The target was a DUF91 domain-containing protein from Archaea.

Target sequence: MIKAKLIKHDRYVKELVSLIRPNYDSISTHIFLSNNKRVIGEIDIVAEKNGKIDVFEVKCSYRIYKARQQLRKIKKYLDKPINNFFFYCGSANLLHLINI

Starting nanobody, numbered sequentially along the chain: QVQLQESGGGLVQPGGSLRLSCAASGSDISSYIMGWYRQAPGKQRELVAAINSRGNTLYADSVKGRFTISRDNAKNTVYLQMNSLKPEDTAVYYCTAIVLFDGEQYWGQGTQVTVSS

Co-folded model of the target and the binder:
């Protein structure tokens, strides 16, 4: 169950990267987020253009409130200029721009 | 800046086909991610299909093998060919343009698709 969800999640990440890639200079996936002492999370997709980044949170199901909470954590702890925050629900193929 | 106008919706029997068109004006859409969303009564809006500037596509699992998104950049138009339609496909279908880095998303007014015997 957990392994199947991780495989499905990674498939959704790959699909989304393929869709968005022409719009960015570079894309990284599965980036660890840390505070001063420990890893506190993982960023699913970081996409860079013109020295700024867009961040994408991927969920298998439509859990927008959980995704918003995780994106707020990324905004708080990532020491880089972030341009946009997106949420992607793989099972619904739903991409949202998230205002934080 | 861009205006999107959908057409081609209607009433069709199960197993039938429809072709939706989305004509864009005001801006060239060739570099945008174009897509089709749908919303059925009482349900959340979902992305049905999307296509990027290189022609890579993404489909909802529920429509794979039945729907085809395409674009004609010379006509500034996006299409959704819908085959083997089911009652579950009944929804308002919206064309959308997504300008990722600019953080912009544009919507059409929607076209009704009804699949009923």
């Amino acid at each position: 169950m957990i392994k199947a969800k991780l495989i499905k999640h990674d498939r959704y990440v790959k699909e989304l990267v393929s869709l968005i890639r022409p719009n960015y200079d570079s894309i990284s996936t599965h980036i660890f987020l840390s505070n001063n002492k420990r890893v506190i999370g993982e960023i699913d997709i970081v996409a860079e253009k013109n020295g700024k980044i867009d961040v994408f949170e991927v969920k298998c199901s439509y859990r927008i409130y959980k995704a918003r909470q995780q994106l707020r954590k990324i905004k708080k702890y990532l020491d880089k200029p972030i341009n946009n925050f997106f949420f992607y629900c793989g099972s619904a193929n739903l991409l949202h721009l998230i205002n934080i | 800046q861009v205006q999107l106008q959908e057409s081609g919706g209607g009433l069709v029997q199960p197993g039938g086909s429809l072709r939706l068109s989305c004509a864009a004006s005001g801006s060239d859409i060739s570099s945008y991610i174009m897509g089709w969303y749908r919303q059925a009564p009482g349900k959340q809006r979902e992305l049905v299909a999307a296509i990027n500037s290189r022609g890579n596509t993404l489909y909802a699992d529920s429509v794979k093998g039945r729907f085809t998104i395409s674009r004609d950049n010379a006509k500034n138009t996006v299409y959704l060919q819908m085959n083997s339609l089911k009652p579950e496909d009944t929804a308002v279908y919206y064309c959308t343009a997504i300008v990722l880095f600019d953080g912009e998303q544009y919507w059409g007014q929607g076209t009704q698709v009804t699949v009923s015997s």

All structures and binding effects described here were predicted by computation, and none was measured in a laboratory.

The first mutant combined S53G in CDR2 with L100F in CDR3. Binder Ser53 had grazed target Pro22, while binder Leu100 lay against the target's Ile20, Asn23, Tyr24, Phe56 and Phe86. The pair was predicted to weaken binding, and no reliable pose emerged. A rigid ring may have crowded this largely hydrophobic pocket, or glycine may have loosened CDR2.

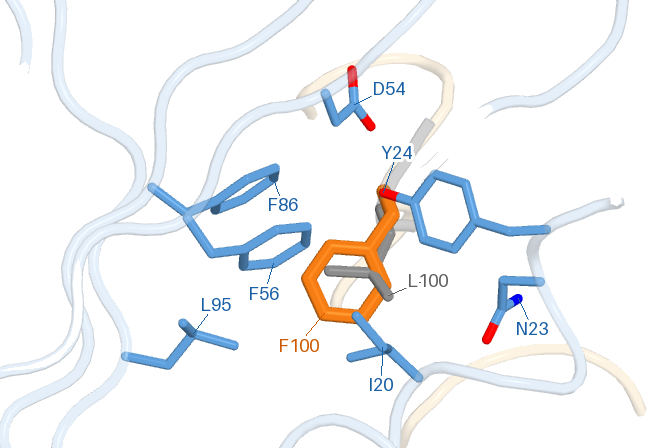
L100F with the old side chain in gray, the new one in orange and target residues, including Ile20, Tyr24, Phe56 and Phe86, in blue. Dashes in these pictures mark polar contacts in a single prediction; the text goes by what most predictions agree on, which may be fewer bonds.

I33F changed a CDR1 residue that rested on Leu19 and Ile20 of a target helix. Computed binding went down. The mutant could not be placed with confidence, perhaps because phenylalanine was too bulky to sit against the helix.

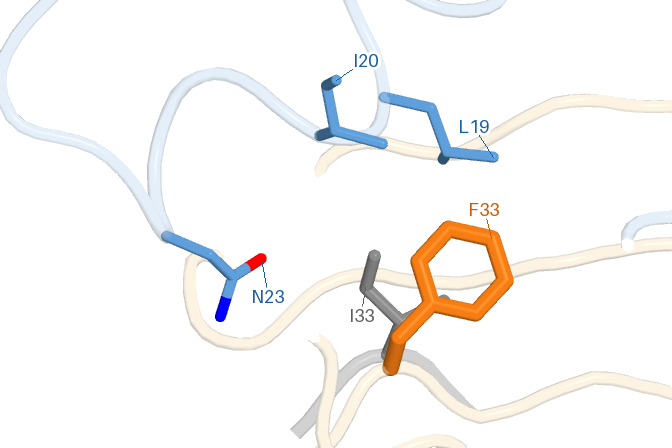
I33F beside target Leu19, Ile20 and Asn23.

N52L and F101W came together. Binder Asn52 had hydrogen-bonded to the target backbone at Ser18 and Leu19, and binder Phe101 had leaned on target Lys49, Lys52 and Asn83. This mutant was predicted to diminish binding, and its pose was uncertain. Leucine's side chain cannot make those hydrogen bonds, though the larger tryptophan could also have been responsible.

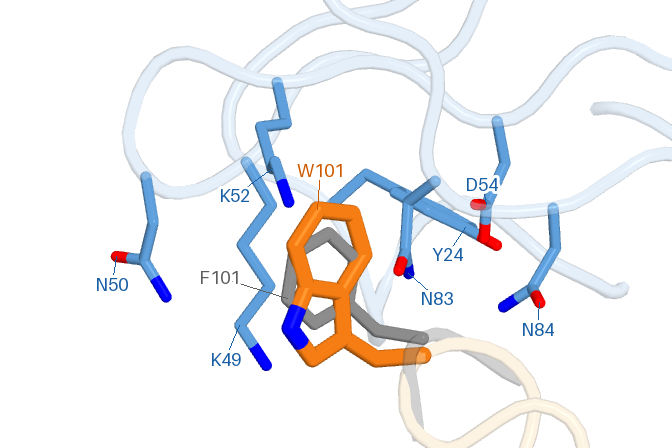
F101W among target Tyr24, Lys49, Lys52 and Asn83.

L58Y replaced a CDR2 leucine that touched target Glu15 and Asn93. Weaker binding was predicted, with no dependable pose. The site may have lacked room for an aromatic ring.

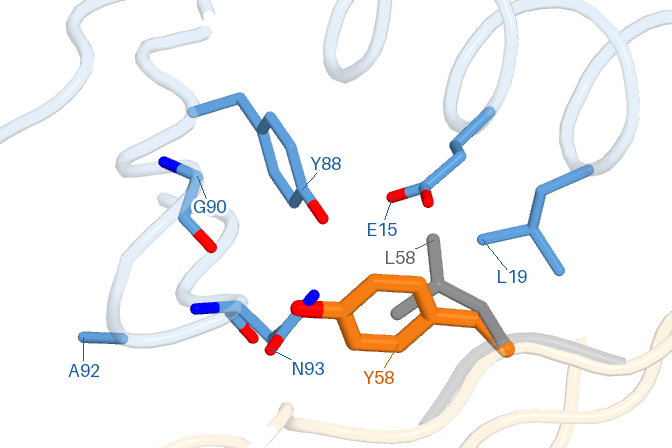
L58Y, overlaid on the earlier pose, near target Glu15, Tyr88 and Asn93.

The next mutant paired R54E with G103T. Binder Arg54 had lain against target Pro22, and binder Gly103 had only skimmed target Asn84 and Leu97. Computed binding rose sharply, making this the best design so far. Glu54 kept the proline contact, and Thr103 packed onto target Leu97. Elsewhere, binder Asp61 formed a salt bridge with target Arg11, although binder Lys64 brought a like charge close and some hydrophobic contacts were lost. Added packing from threonine and a more negative charge facing a lysine-rich target were both plausible causes, but neither substitution was tested alone.

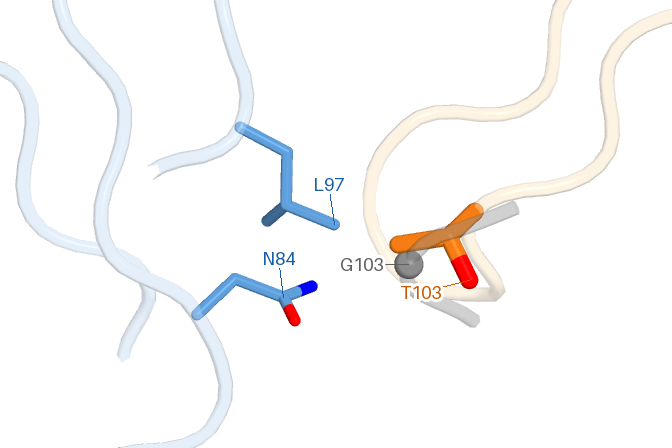
G103T next to target Asn84 and Leu97.

V99L altered a CDR3 residue in faint contact with target Asn23. It was predicted to strengthen binding and was carried forward. Leu99 itself touched the target no more than valine had, but neighboring Leu100 regained a backbone hydrogen bond to target Asn84, while the Asp61 salt bridge disappeared. The benefit may have come indirectly, through the shape of the loop.

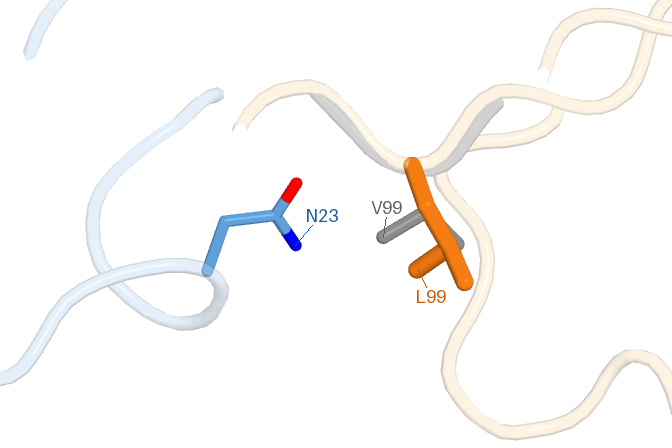
V99L near target Asn23.

D102F replaced a CDR3 aspartate that just reached target Lys49. Predicted binding was essentially unchanged, and the substitution was not kept. Phe102 packed against that lysine, but binder Leu100 lost its backbone hydrogen bond to target Asn84, so gain and loss may have canceled.

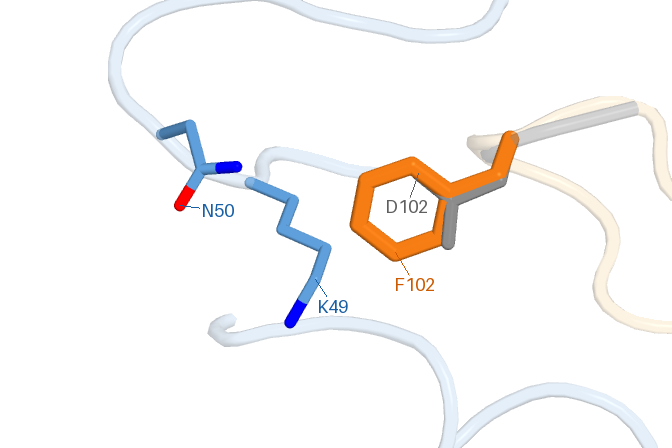
D102F beside target Lys49 and Asn50.

S31Y in CDR1 was combined with Y59N in CDR2, where the old residues had lightly touched target Asn23 and Asn93, respectively. Computed binding fell steeply. The nanobody shifted, with Tyr31 now against target Lys3 and Leu6 and Asn59 making no lasting contact. Binder Leu47, Leu58 and Leu100 lost their contacts with target Asn93, Glu15 and Phe56, respectively, which probably outweighed the new packing.

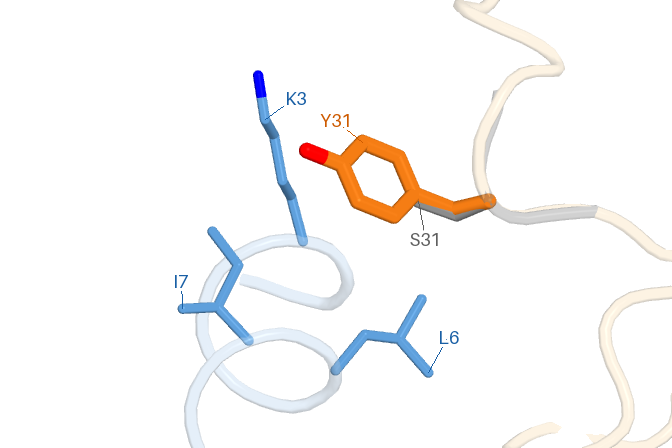
S31Y near target Lys3, Leu6 and Ile7, with the old binder overlaid on the new pose.

N52Q, N56Y and L58Y all fell in CDR2. Asn52 had bonded to the backbone of target Ser18 and Leu19, Asn56 had brushed the same residues, and Leu58 had contacted target Glu15 and Asn93. Together they were predicted to weaken binding greatly, and no credible pose was found. L58Y had already been unfavorable alone, and the longer glutamine may have misplaced the hydrogen-bonding amide.

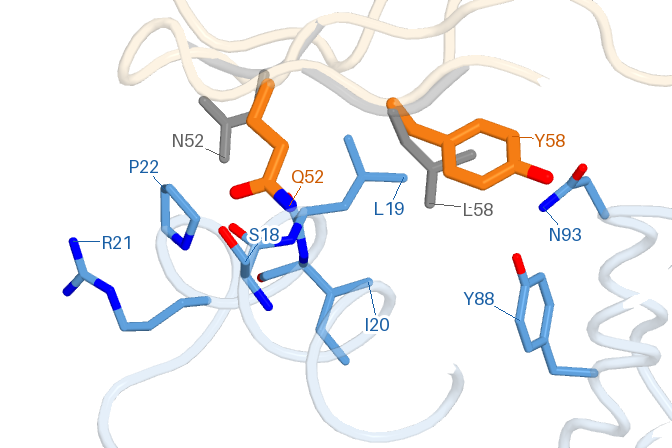
L58Y and N52Q, overlaid on the earlier pose, near target Ser18, Leu19, Pro22 and Asn93.

L100M changed the binder leucine nestled among target Ile20, Tyr24, Phe56, Phe86 and Leu95, whose backbone bonded to target Asn23 and Asn84. Computed binding declined, so leucine stayed. Methionine reached the same pocket and also packed on Asn23, but the bond to Asn84 was gone. That loss, or the cost of ordering a more flexible side chain, may have mattered in this background.

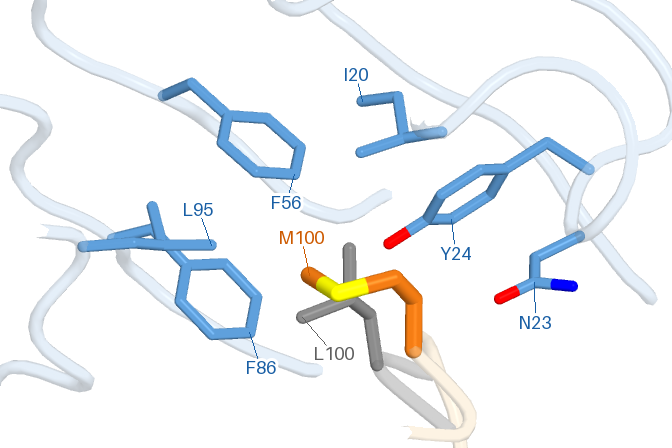
L100M among target Ile20, Tyr24, Phe56, Phe86 and Leu95.

Y59H replaced the binder tyrosine that grazed target Asn93. It left predicted binding about where it was and was set aside. His59 made no persistent target contact, suggesting that this position contributed little directly.

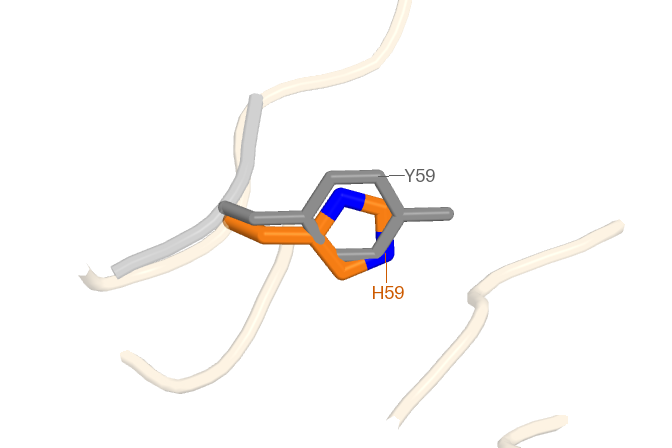
Y59H, with no target residue close enough to be drawn.

F101L removed the CDR3 ring that lay against target Tyr24, Lys49, Lys52 and Asn83, at a position whose backbone bonded to target Asn83 and Asn84. A large drop in binding was predicted, and the pose became unreliable. Leucine probably could not match the flat ring's fit against the tyrosine and the aliphatic stems of the lysines.

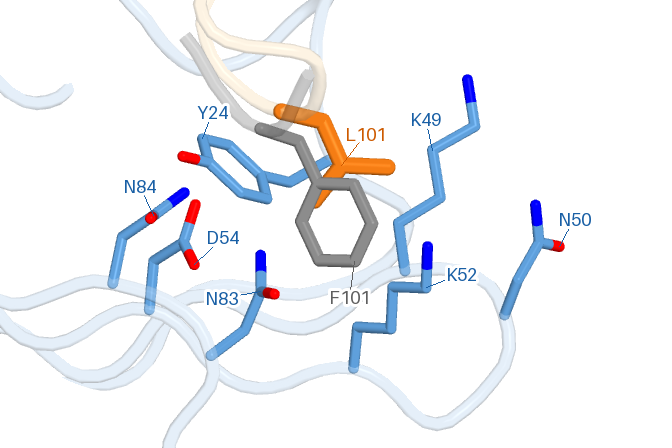
F101L among target Tyr24, Lys49, Lys52 and Asn83.

Another CDR2 mutant carried I51Y, S53T and L58D. Ile51 and Ser53 had made glancing contact with target Leu19 and Pro22, respectively, and Leu58 had packed on target Glu15 and Asn93. Computed binding went far down, with no trustworthy pose. Aspartate may have been repelled by Glu15, or tyrosine may have distorted the loop's base; their effects could not be separated.

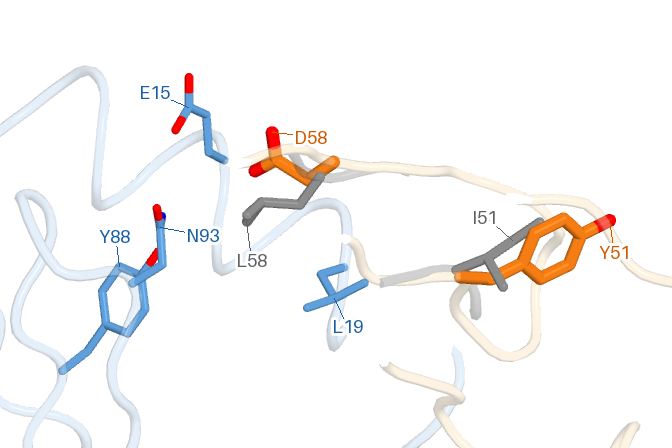
L58D and I51Y, overlaid on the earlier pose, near target Glu15, Leu19 and Asn93.

A50V in CDR2 was joined by L100M and D102F. Binder Ala50 had touched target Leu19, Leu100 had filled the hydrophobic pocket, and Asp102 had been near target Lys49. The trio was predicted to boost binding and became the best design so far. Val50 packed on Leu19, Met100 occupied the pocket and Phe102 rested on Lys49. Binder Ser31 and Phe101 also gained backbone hydrogen bonds to target Asn23 and Tyr24, respectively. Since L100M alone had been unfavorable and D102F neutral, a snugger fit by valine was a plausible explanation, but so was cooperation among the substitutions.

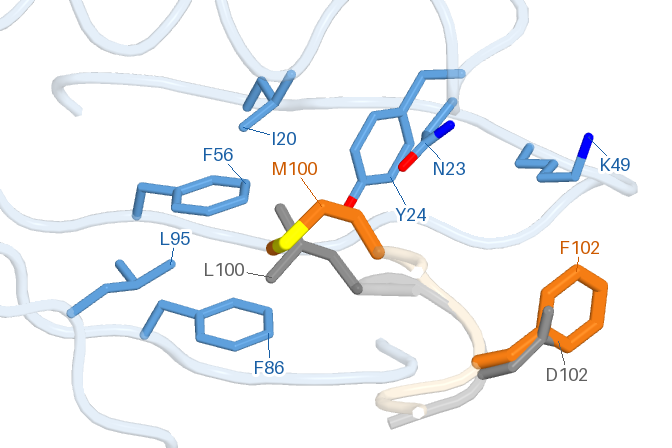
L100M and D102F with target Ile20, Tyr24, Lys49, Phe56 and Phe86.

S31Y was then tried alone, on a binder serine that held a backbone hydrogen bond to target Asn23. It was predicted to diminish binding severely. Tyr31 preserved that bond, so the contacts did not explain the drop.

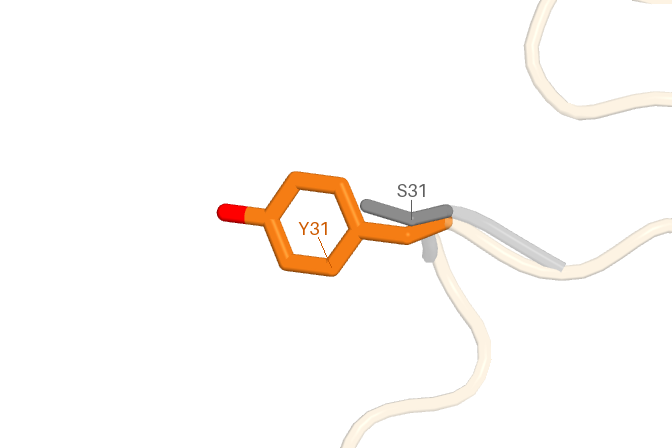
S31Y, with no target residue near enough to be shown.

N52F, S53K and L58T were made together in CDR2. Asn52 had bonded to the backbone of target Ser18 and Leu19, Ser53 had skimmed target Pro22, and Leu58 had touched target Glu15. Predicted binding was much weaker, and the nanobody found no convincing pose. Losing the asparagine's hydrogen bonds was a likely contributor, although the added positive charge or the shorter threonine could have played a part.

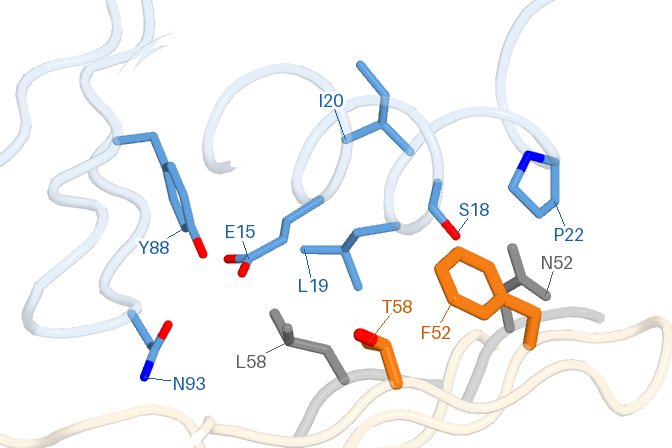
N52F and L58T near target Glu15, Ser18, Leu19 and Pro22.

The best design overall carried A50V, R54E, V99L, L100M, D102F and G103T. It had a confidently modelled interface and was predicted to bind far more strongly than the starting nanobody.

Final sequence: QVQLQESGGGLVQPGGSLRLSCAASGSDISSYIMGWYRQAPGKQRELVAVINSEGNTLYADSVKGRFTISRDNAKNTVYLQMNSLKPEDTAVYYCTAILMFFTEQYWGQGTQVTVSS

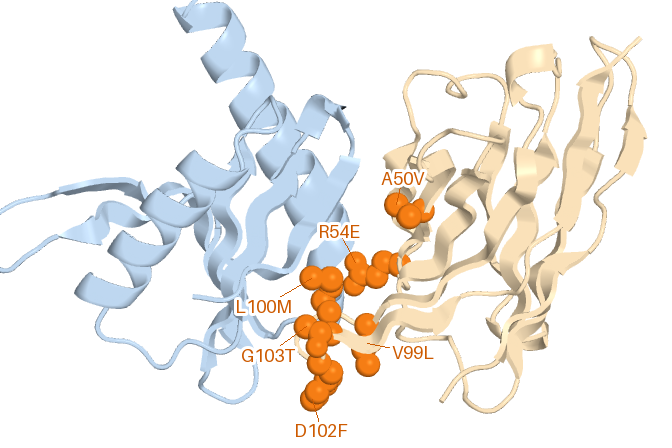
The final complex, with the target in pale blue, the binder in pale orange and side chains that differ from the start as orange spheres.

The predictions favored a binder that gripped the target's helix around Leu19 with CDR1 and CDR2 while CDR3 filled the pocket beside it. On the helix, that meant compact hydrophobic side chains at binder positions 33, 50 and 58, and Asn52 bonding to the target backbone. Every mutant that replaced Asn52 had weaker computed binding, though each carried other substitutions.

In CDR3, position 100 suited an aliphatic side chain against target Ile20, Tyr24, Phe56, Phe86 and Leu95, with methionine favored only alongside Val50 and Phe102. Position 101 called for phenylalanine against target Tyr24, Lys49 and Lys52, with its backbone bonded to Asn83 and Asn84. Binder Leu99 helped on its own, and Glu54 with Thr103 gave the largest predicted gain as a pair. The predictions argued against tyrosine at binder positions 31 and 58, phenylalanine at 33, leucine at 101, and remodeling CDR2 around Asn52 and Leu58.